# A nanobody against ribosome hibernation promoting factor

A glutamate projected from one helix of the binding site, with hydrophobic residues beside it and a second helix, rich in lysine and arginine, nearby. This surface belonged to the target, ribosome hibernation promoting factor from Rhodobacterales, and the binder was a nanobody with three binding loops, CDR1 to CDR3. All the structures and binding effects described here were predicted by a model, and none was measured in a laboratory.

Target sequence: MNIQINGKQIDIGSSLTSHSKDKINELIIKYAKLSTGSSATFSKNKHEYFCDISIHLATGMTVQAKGKATDIYNSFENSLEKISKQLRRYKRKLKNHHNDRQQPIEFINANSYVISNTNQDGDLKEKESLKPLIIAEMQTKIPTISVGEAVLQMELCGANMLIFRNSSHNKINIIHLREDGNIGWVDPEHCS

Starting nanobody: EVQLVESGGGLVQPGGSLRLSCVGSGRDFSIYSVGWYRQAPGQEPEFLARINNNGNAVYADSVKGRFTISRDLAKSTVYLQMDYLKPEDTAVYYCNAKRWFLGLDAWGQGTQVTVSS

Residues are numbered sequentially along each chain, without an antibody numbering scheme. In each round a script made replacements in the nanobody, and the variant was compared with the reference, the best design up to that point.

## Round 1: R27W/D28E/N54Y

In CDR1, Arg27 lay against the target's Arg88 and made a backbone hydrogen bond to Lys85, while Asp28 formed salt bridges with Arg88 and Arg89. In CDR2, Asn54 hydrogen-bonded to the target backbone at Lys66 and Cys157. For R27W/D28E/N54Y, the model expected binding to fall. It could not place the variant reliably, and no single replacement could be blamed.

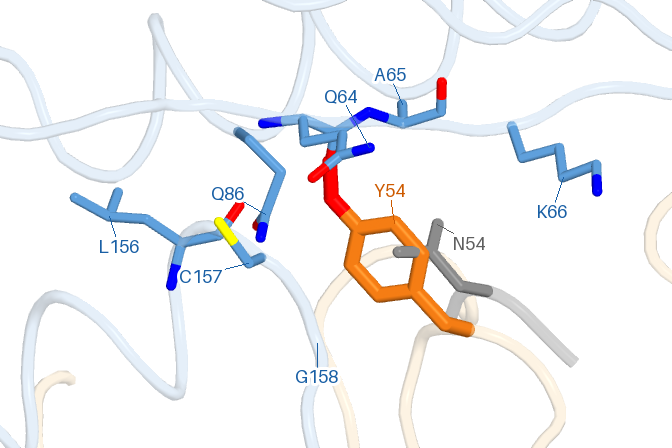
N54Y beside target Ala65, Lys66 and Cys157, with the old side chain gray, the new one orange and target residues blue. Each close-up shows one of several predicted models, with close polar atoms joined by dashes; the text goes by what most predictions agree on, which may be fewer bonds.

## Round 2: D28N/S30N/N53P

Asp28 paired with the target's arginines, Ser30 hydrogen-bonded to its Lys85, and the backbone of Asn53 bonded to its Lys82. The predicted grip of the D28N/S30N/N53P variant loosened, leaving no dependable pose. Both the lost charge and proline's constraint on the CDR2 backbone were plausible causes.

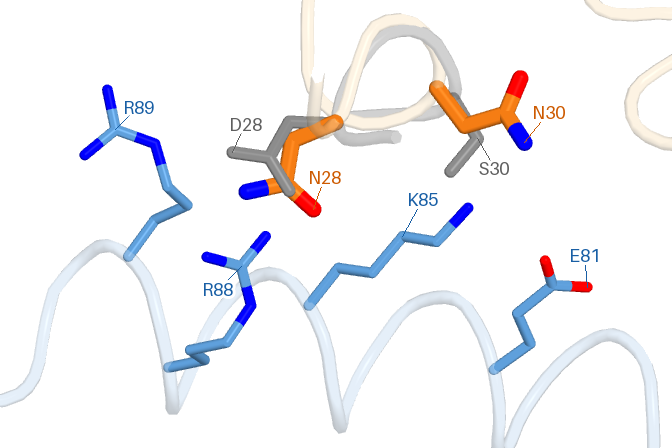
D28N and S30N, overlaid on the reference pose, near target Lys85, Arg88 and Arg89.

## Round 3: S30N/W100F

Ser30 bonded to target Lys85, while Trp100 in CDR3 rested on target Val151 and Ile183 and bonded through its backbone to Glu155. The S30N/W100F mutation compromised predicted affinity, and the binding arrangement became uncertain. A smaller ring may have covered the hydrophobic patch less well, although the two replacements were not separated.

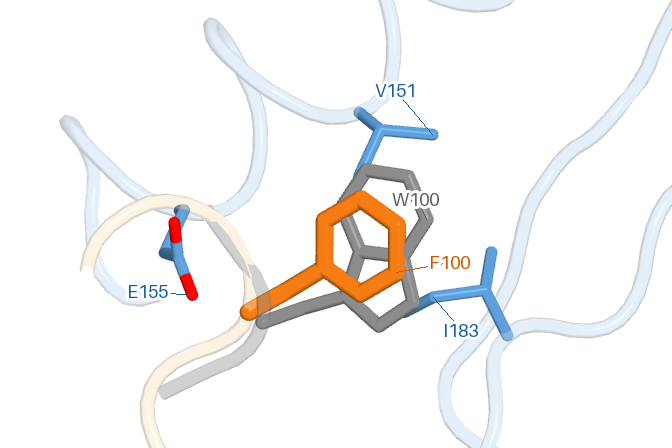
W100F beside target Val151, Glu155 and Ile183.

## Round 4: R27Y

Arg27 lay against the target's Arg88 despite their shared positive charge. R27Y rendered the nanobody less potent at binding in the prediction, with no trustworthy pose. Removing an apparent repulsion thus brought no benefit, and the contacts did not explain why.

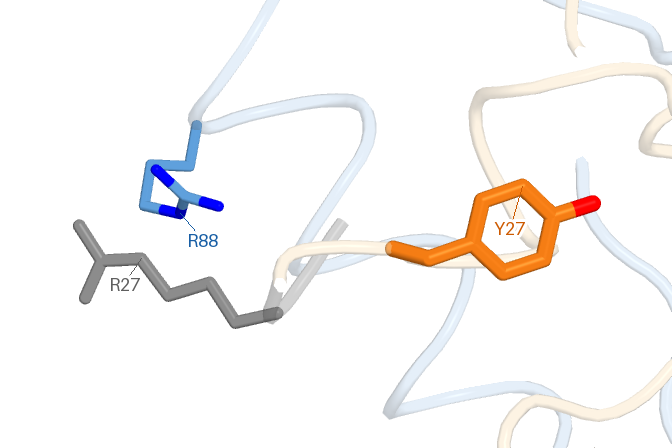
R27Y, overlaid on the reference pose, beside target Arg88.

## Round 5: D28N

Asp28 offered a negative charge to the target's Arg88 and Arg89. For D28N alone, the model expected binding to fall, and it found no convincing placement. Asparagine has nearly the shape of aspartate but is neutral, so the salt bridges probably mattered.

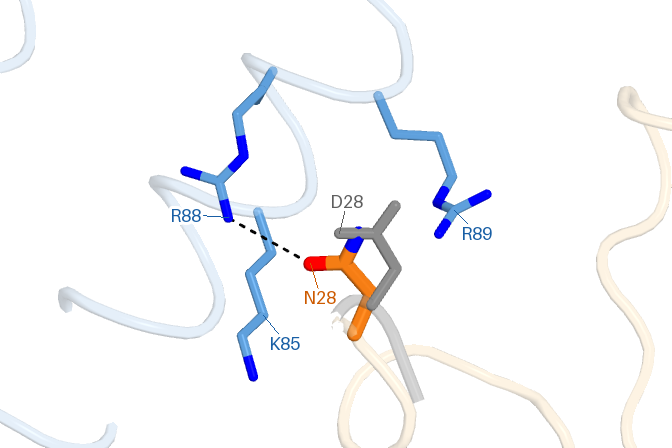
D28N near target Lys85, Arg88 and Arg89.

## Round 6: N53L

Asn53 bonded to target Lys82 through its backbone. The modelled grip of the N53L variant loosened, and its position on the target was unresolved. Leucine could in principle make the same backbone bond, so its greasy side chain may simply have suited these polar surroundings poorly.

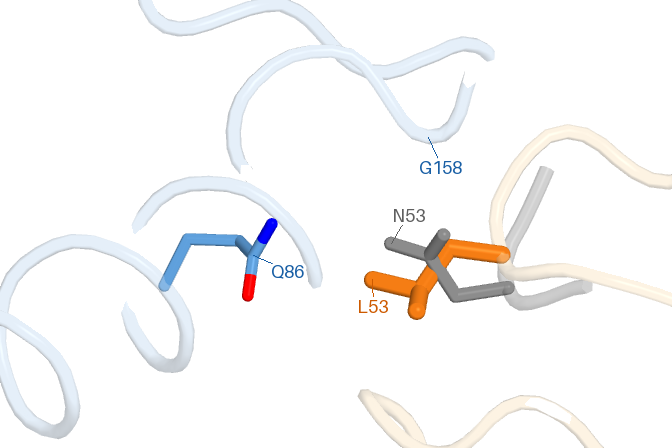
N53L near target Gln86 and Gly158.

## Round 7: I31N

Ile31 in CDR1 nestled against Lys85, Gln86 and Arg89 on the target's basic helix. The I31N mutation compromised computed affinity and yielded no reliable complex. Long polar side chains have hydrocarbon stems, which isoleucine probably covered better than asparagine could.

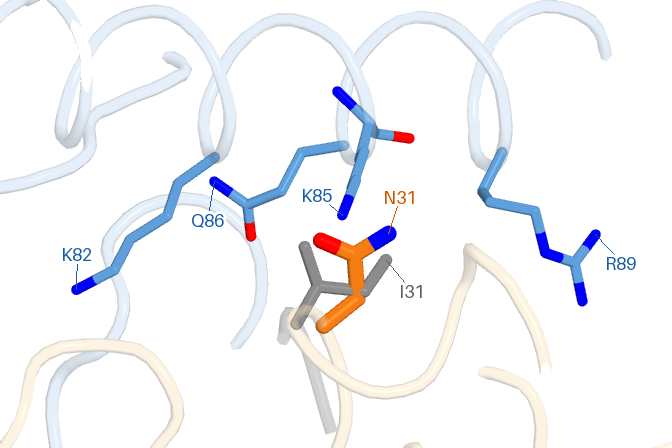
I31N, overlaid on the reference pose, among target Lys82, Lys85, Gln86 and Arg89.

## Round 8: N54Y/R99L/W100H

Asn54 touched target Ala65 and Lys66 and bonded to the target backbone. In CDR3, Arg99 formed a salt bridge with target Glu155 and hydrogen bonds to Gln86 and Tyr90, and Trp100 lay on Val151 and Ile183. N54Y/R99L/W100H rendered the nanobody more potent in predicted binding, and this variant became the reference.

Tyr54 spread across the target's Asp52, Gln64, Ala65, Lys66 and Gly158, hydrogen-bonding to Asp52 and Gln64. Leu99 only grazed the target, while His100 kept the backbone bond to Glu155 and the contact with Ile183. The tyrosine's wider footprint was a possible source of the gain, but this round alone could not apportion credit.

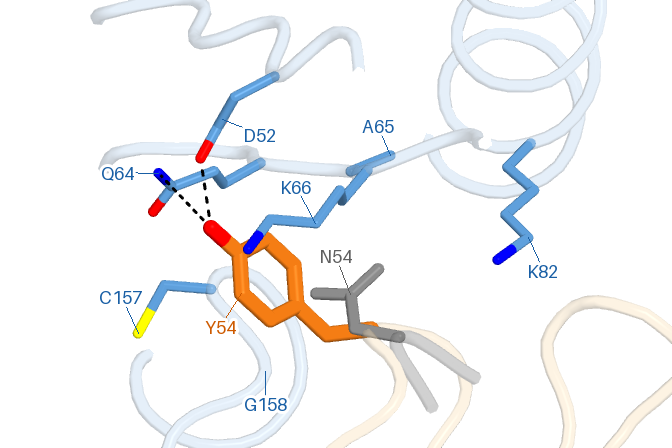
N54Y beside target Asp52, Gln64, Ala65, Lys66 and Gly158.

## Round 9: Y54N

Tyr54 lay across the target's strands, bonded to Asp52 and Gln64. For the reversion Y54N, the model expected binding to fall. Asparagine regained its bonds to the target backbone at Lys66 and Cys157 but no longer reached Asp52 or Gln64, and the nanobody's Asn53 lost a bond to target Gln86. Tyrosine therefore helped in this background, probably by combining a broad ring with a far-reaching hydroxyl. It had not been enough to offset the accompanying replacements in round 1.

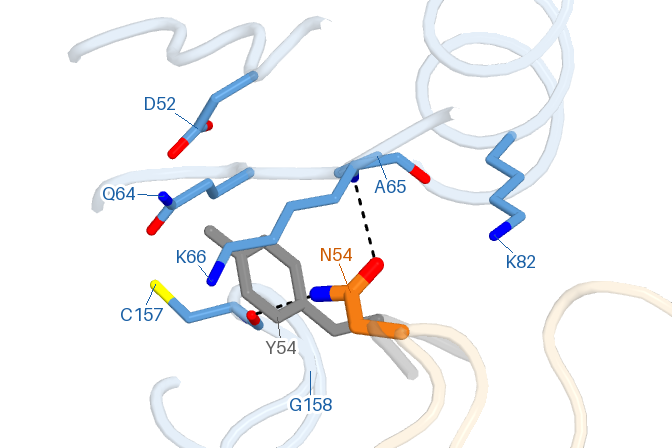
Y54N near target Asp52, Gln64, Lys66 and Cys157.

## Round 10: D28E/V58S/L104N

Asp28 held its salt bridges to target Arg88 and Arg89, Val58 in CDR2 leaned on target Leu177 and Glu179, and Leu104 in CDR3 brushed target Arg89. The predicted grip of the D28E/V58S/L104N variant loosened sharply, and no credible pose emerged. Glutamate preserved the charge, so its extra length or the loss of either hydrophobic side chain might have been responsible.

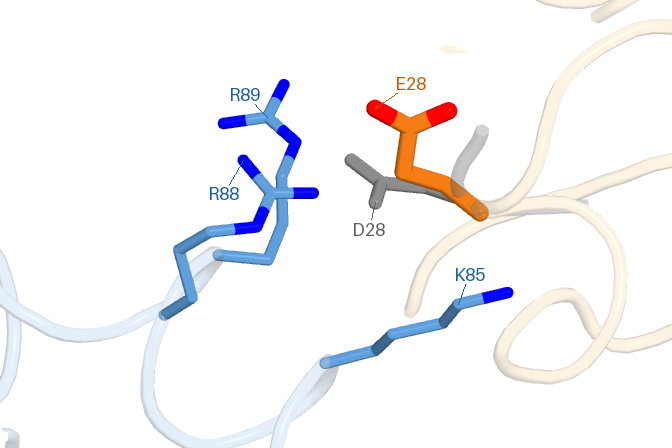
D28E, overlaid on the reference pose, near target Lys85, Arg88 and Arg89.

## Round 11: D28G/L99R

Asp28 engaged the same target arginines, whereas Leu99 made only glancing contact with the target's Arg89, Tyr90 and Glu155. The D28G/L99R mutation severely compromised predicted affinity, and the model could not settle on a complex. Glycine could form no salt bridge, but its effect was entangled with that of the restored arginine.

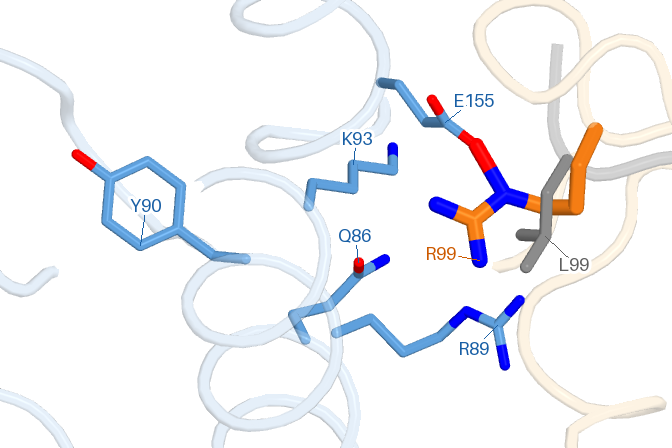
L99R near target Gln86, Arg89, Tyr90 and Glu155.

## Round 12: L99R

Leu99, with its light touch on target Arg89, Tyr90 and Glu155, was now replaced on its own. L99R rendered the nanobody far less potent in computed binding, again without a reliable pose. Arginine had made extensive contacts here in the starting design, so those contacts did not explain the result. Its suitability may have depended on positions 54 and 100, both of which had since changed.

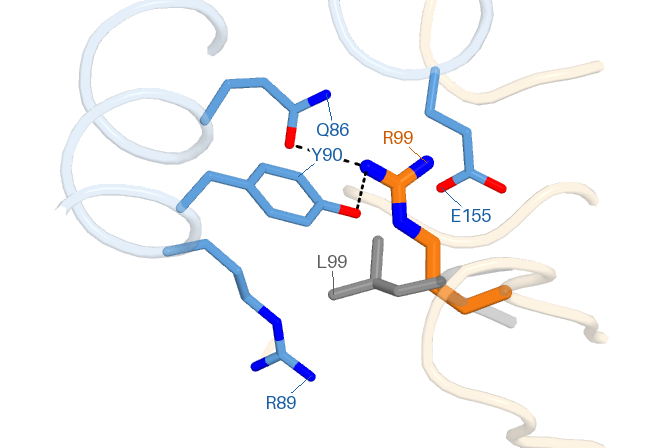
L99R beside target Gln86, Arg89, Tyr90 and Glu155.

## Round 13: N53I/Y54A/H100E

Asn53 bonded to target Lys82 and Gln86, Tyr54 covered the strands around target Gln64, and His100 met target Glu155 and Ile183. For N53I/Y54A/H100E, the model expected binding to fall steeply, and it gave no firm placement. The variant lost a polar side chain and the tyrosine ring while bringing a negative charge toward target Glu155, and any of these could have hurt.

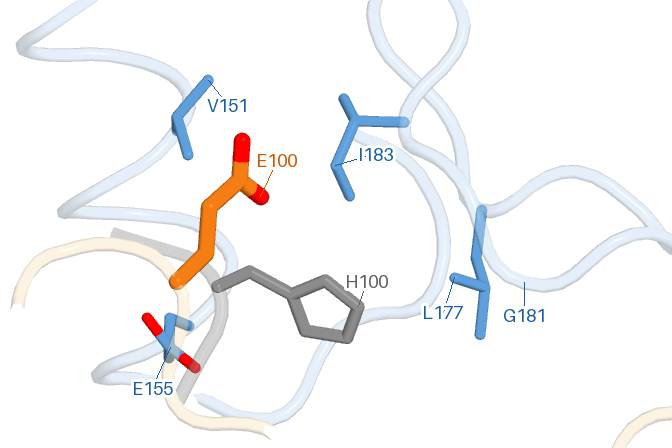
H100E, overlaid on the reference pose, near target Val151, Glu155 and Ile183.

## Round 14: F101M

Phe101 in CDR3 sat among the target's Tyr90, Lys93, Val151 and Leu152, with its backbone bonded to Glu155. The predicted grip of the F101M variant tightened greatly, and it became the reference.

Methionine kept the contacts with Lys93, Val151 and Leu152, left Tyr90 and pressed against Glu155. The backbone at this position kept its bond to Glu155 and recovered one to Lys93 that had been lost in round 8. In CDR2, Ala57 gained a backbone bond to target Asn160. A flexible side chain probably fitted between the helices more easily than a rigid ring, letting the loop settle.

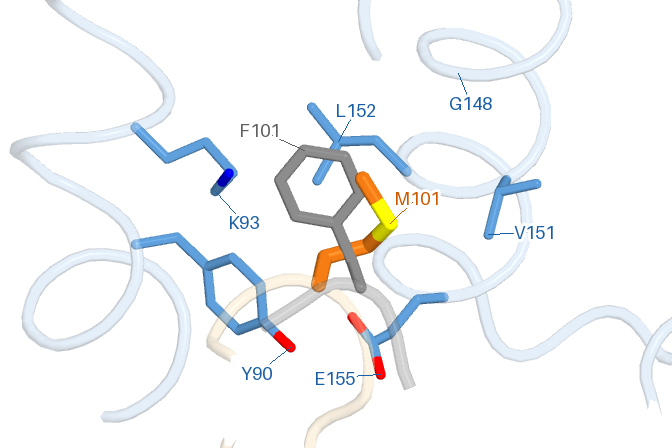
F101M among target Tyr90, Lys93, Val151, Leu152 and Glu155.

## Round 15: H100F

His100 now engaged the target through its backbone bond to Glu155. The H100F mutation compromised modelled affinity. Phenylalanine kept that bond and added contact with target Glu155 and Ile183, so the contacts did not account for the decline. One possibility was that a ring with no polar nitrogen suited the neighborhood of the glutamate less well.

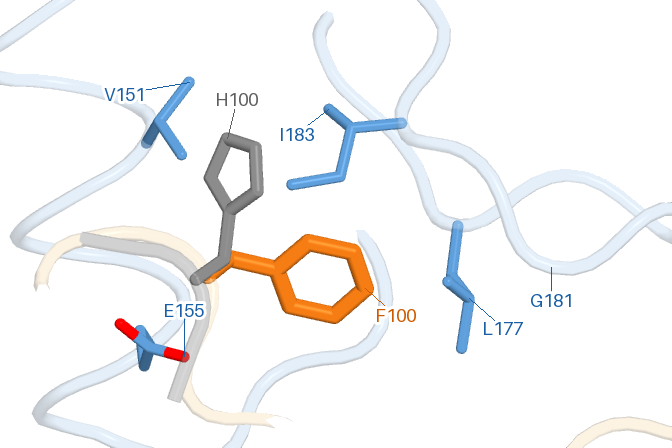
H100F near target Glu155, Leu177 and Ile183.

## Round 16: Y54E/Y59H

Tyr54 lay on the target's strands and bonded to its Asp52, while Tyr59 in CDR2 skimmed its Glu179. Y54E/Y59H rendered the nanobody far less potent in predicted binding and left the pose in doubt. Trading the ring for a negative charge near target Asp52 was a likely cause, though the histidine was not tested separately.

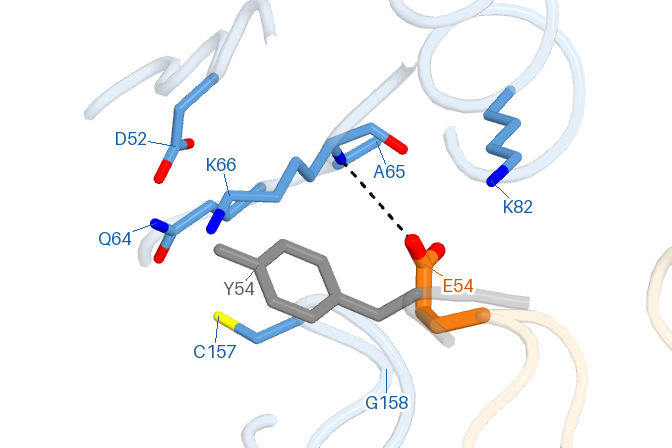
Y54E near target Asp52, Gln64 and Lys66.

## Round 17: I31L/N56T

Ile31 touched target Lys82, Lys85, Gln86 and Arg89, and Asn56 in CDR2 bonded to the backbone of target Gly158. For I31L/N56T, the model expected binding to fall steeply. Leucine lost contact with Lys82, threonine lost the bond to Gly158, and the nanobody's Ser30 let go of target Lys85. New contacts from Tyr37 and Lys98 to the target's Glu179 and Gly181, respectively, evidently did not compensate. Precise shape seemed to matter, though either replacement could have been the cause.

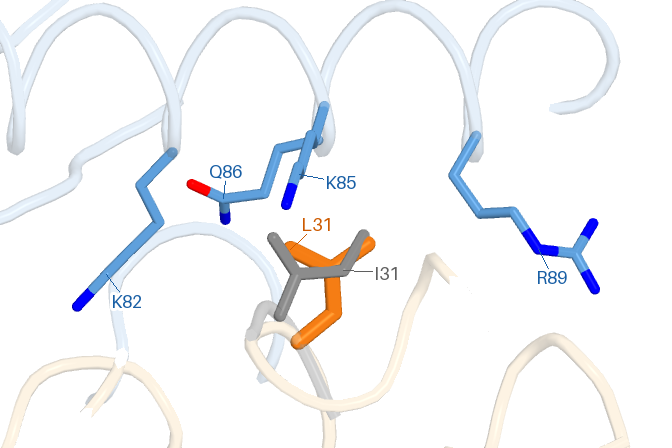
I31L among target Lys82, Lys85, Gln86 and Arg89.

## Round 18: Y59F/H100W

Tyr59 made marginal contact with target Glu179, and the backbone of His100 bonded to target Glu155. The computed grip of the Y59F/H100W variant tightened, and it became the reference. Phe59 remained peripheral, while Trp100 kept the backbone bond and lay against target Glu155, Leu177 and Ile183. Tryptophan reached Leu177 as phenylalanine had not and, like histidine, carried a ring nitrogen. This made it the likelier contributor, although the two replacements were not separated.

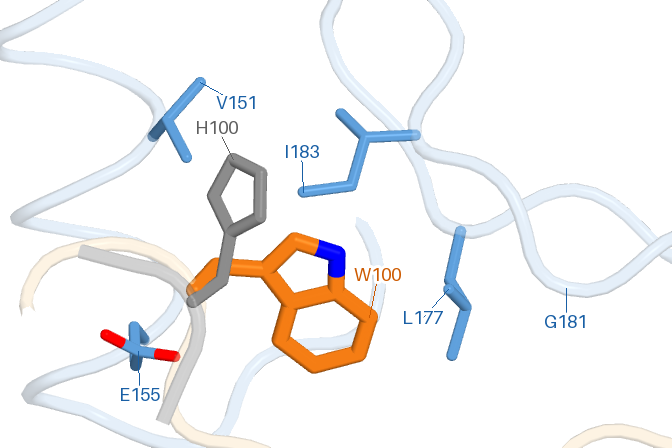
H100W beside target Glu155, Leu177 and Ile183.

## The resulting design

The best design overall came from round 18 and carried N54Y/Y59F/R99L/F101M, with position 100 back at its original tryptophan. It was predicted to bind far better than the starting nanobody, and its interface was modelled with confidence.

Final nanobody: EVQLVESGGGLVQPGGSLRLSCVGSGRDFSIYSVGWYRQAPGQEPEFLARINNYGNAVFADSVKGRFTISRDLAKSTVYLQMDYLKPEDTAVYYCNAKLWMLGLDAWGQGTQVTVSS

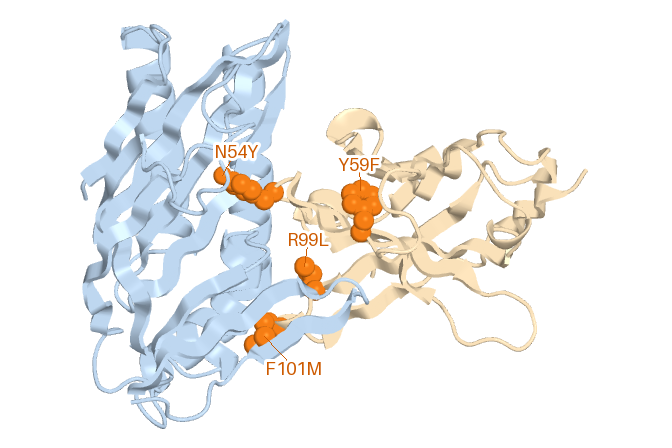
The whole final complex, with the target pale blue, the nanobody pale orange and the side chains that differ from the start as orange spheres.

## What the target wanted from a binder

Around the target's Glu155, the predictions favored a CDR3 that bonded through its backbone at positions 100 and 101. Flexible, hydrophobic methionine was preferred to phenylalanine at 101, against target Val151 and Leu152. At 100, tryptophan or histidine appeared more suitable than phenylalanine. Leucine was strongly preferred to arginine at 99 in the Tyr54/His100 background, even though arginine had earlier formed a salt bridge there.

On the target's basic helix, the predictions favored keeping CDR1 intact, with Arg27 in place, negatively charged Asp28 facing target Arg88 and Arg89, and hydrophobic Ile31 against the side-chain stems. In CDR2 they favored polar Asn53 and a tyrosine at 54 that could reach target Asp52 and Gln64.

Single replacements argued against tyrosine at 27, a neutral residue at 28, a polar one at 31 and leucine at 53. Acidic residues at 54 or 100, and changes to Ser30, Asn56 or Val58, also looked best avoided, although that evidence came only from combined replacements.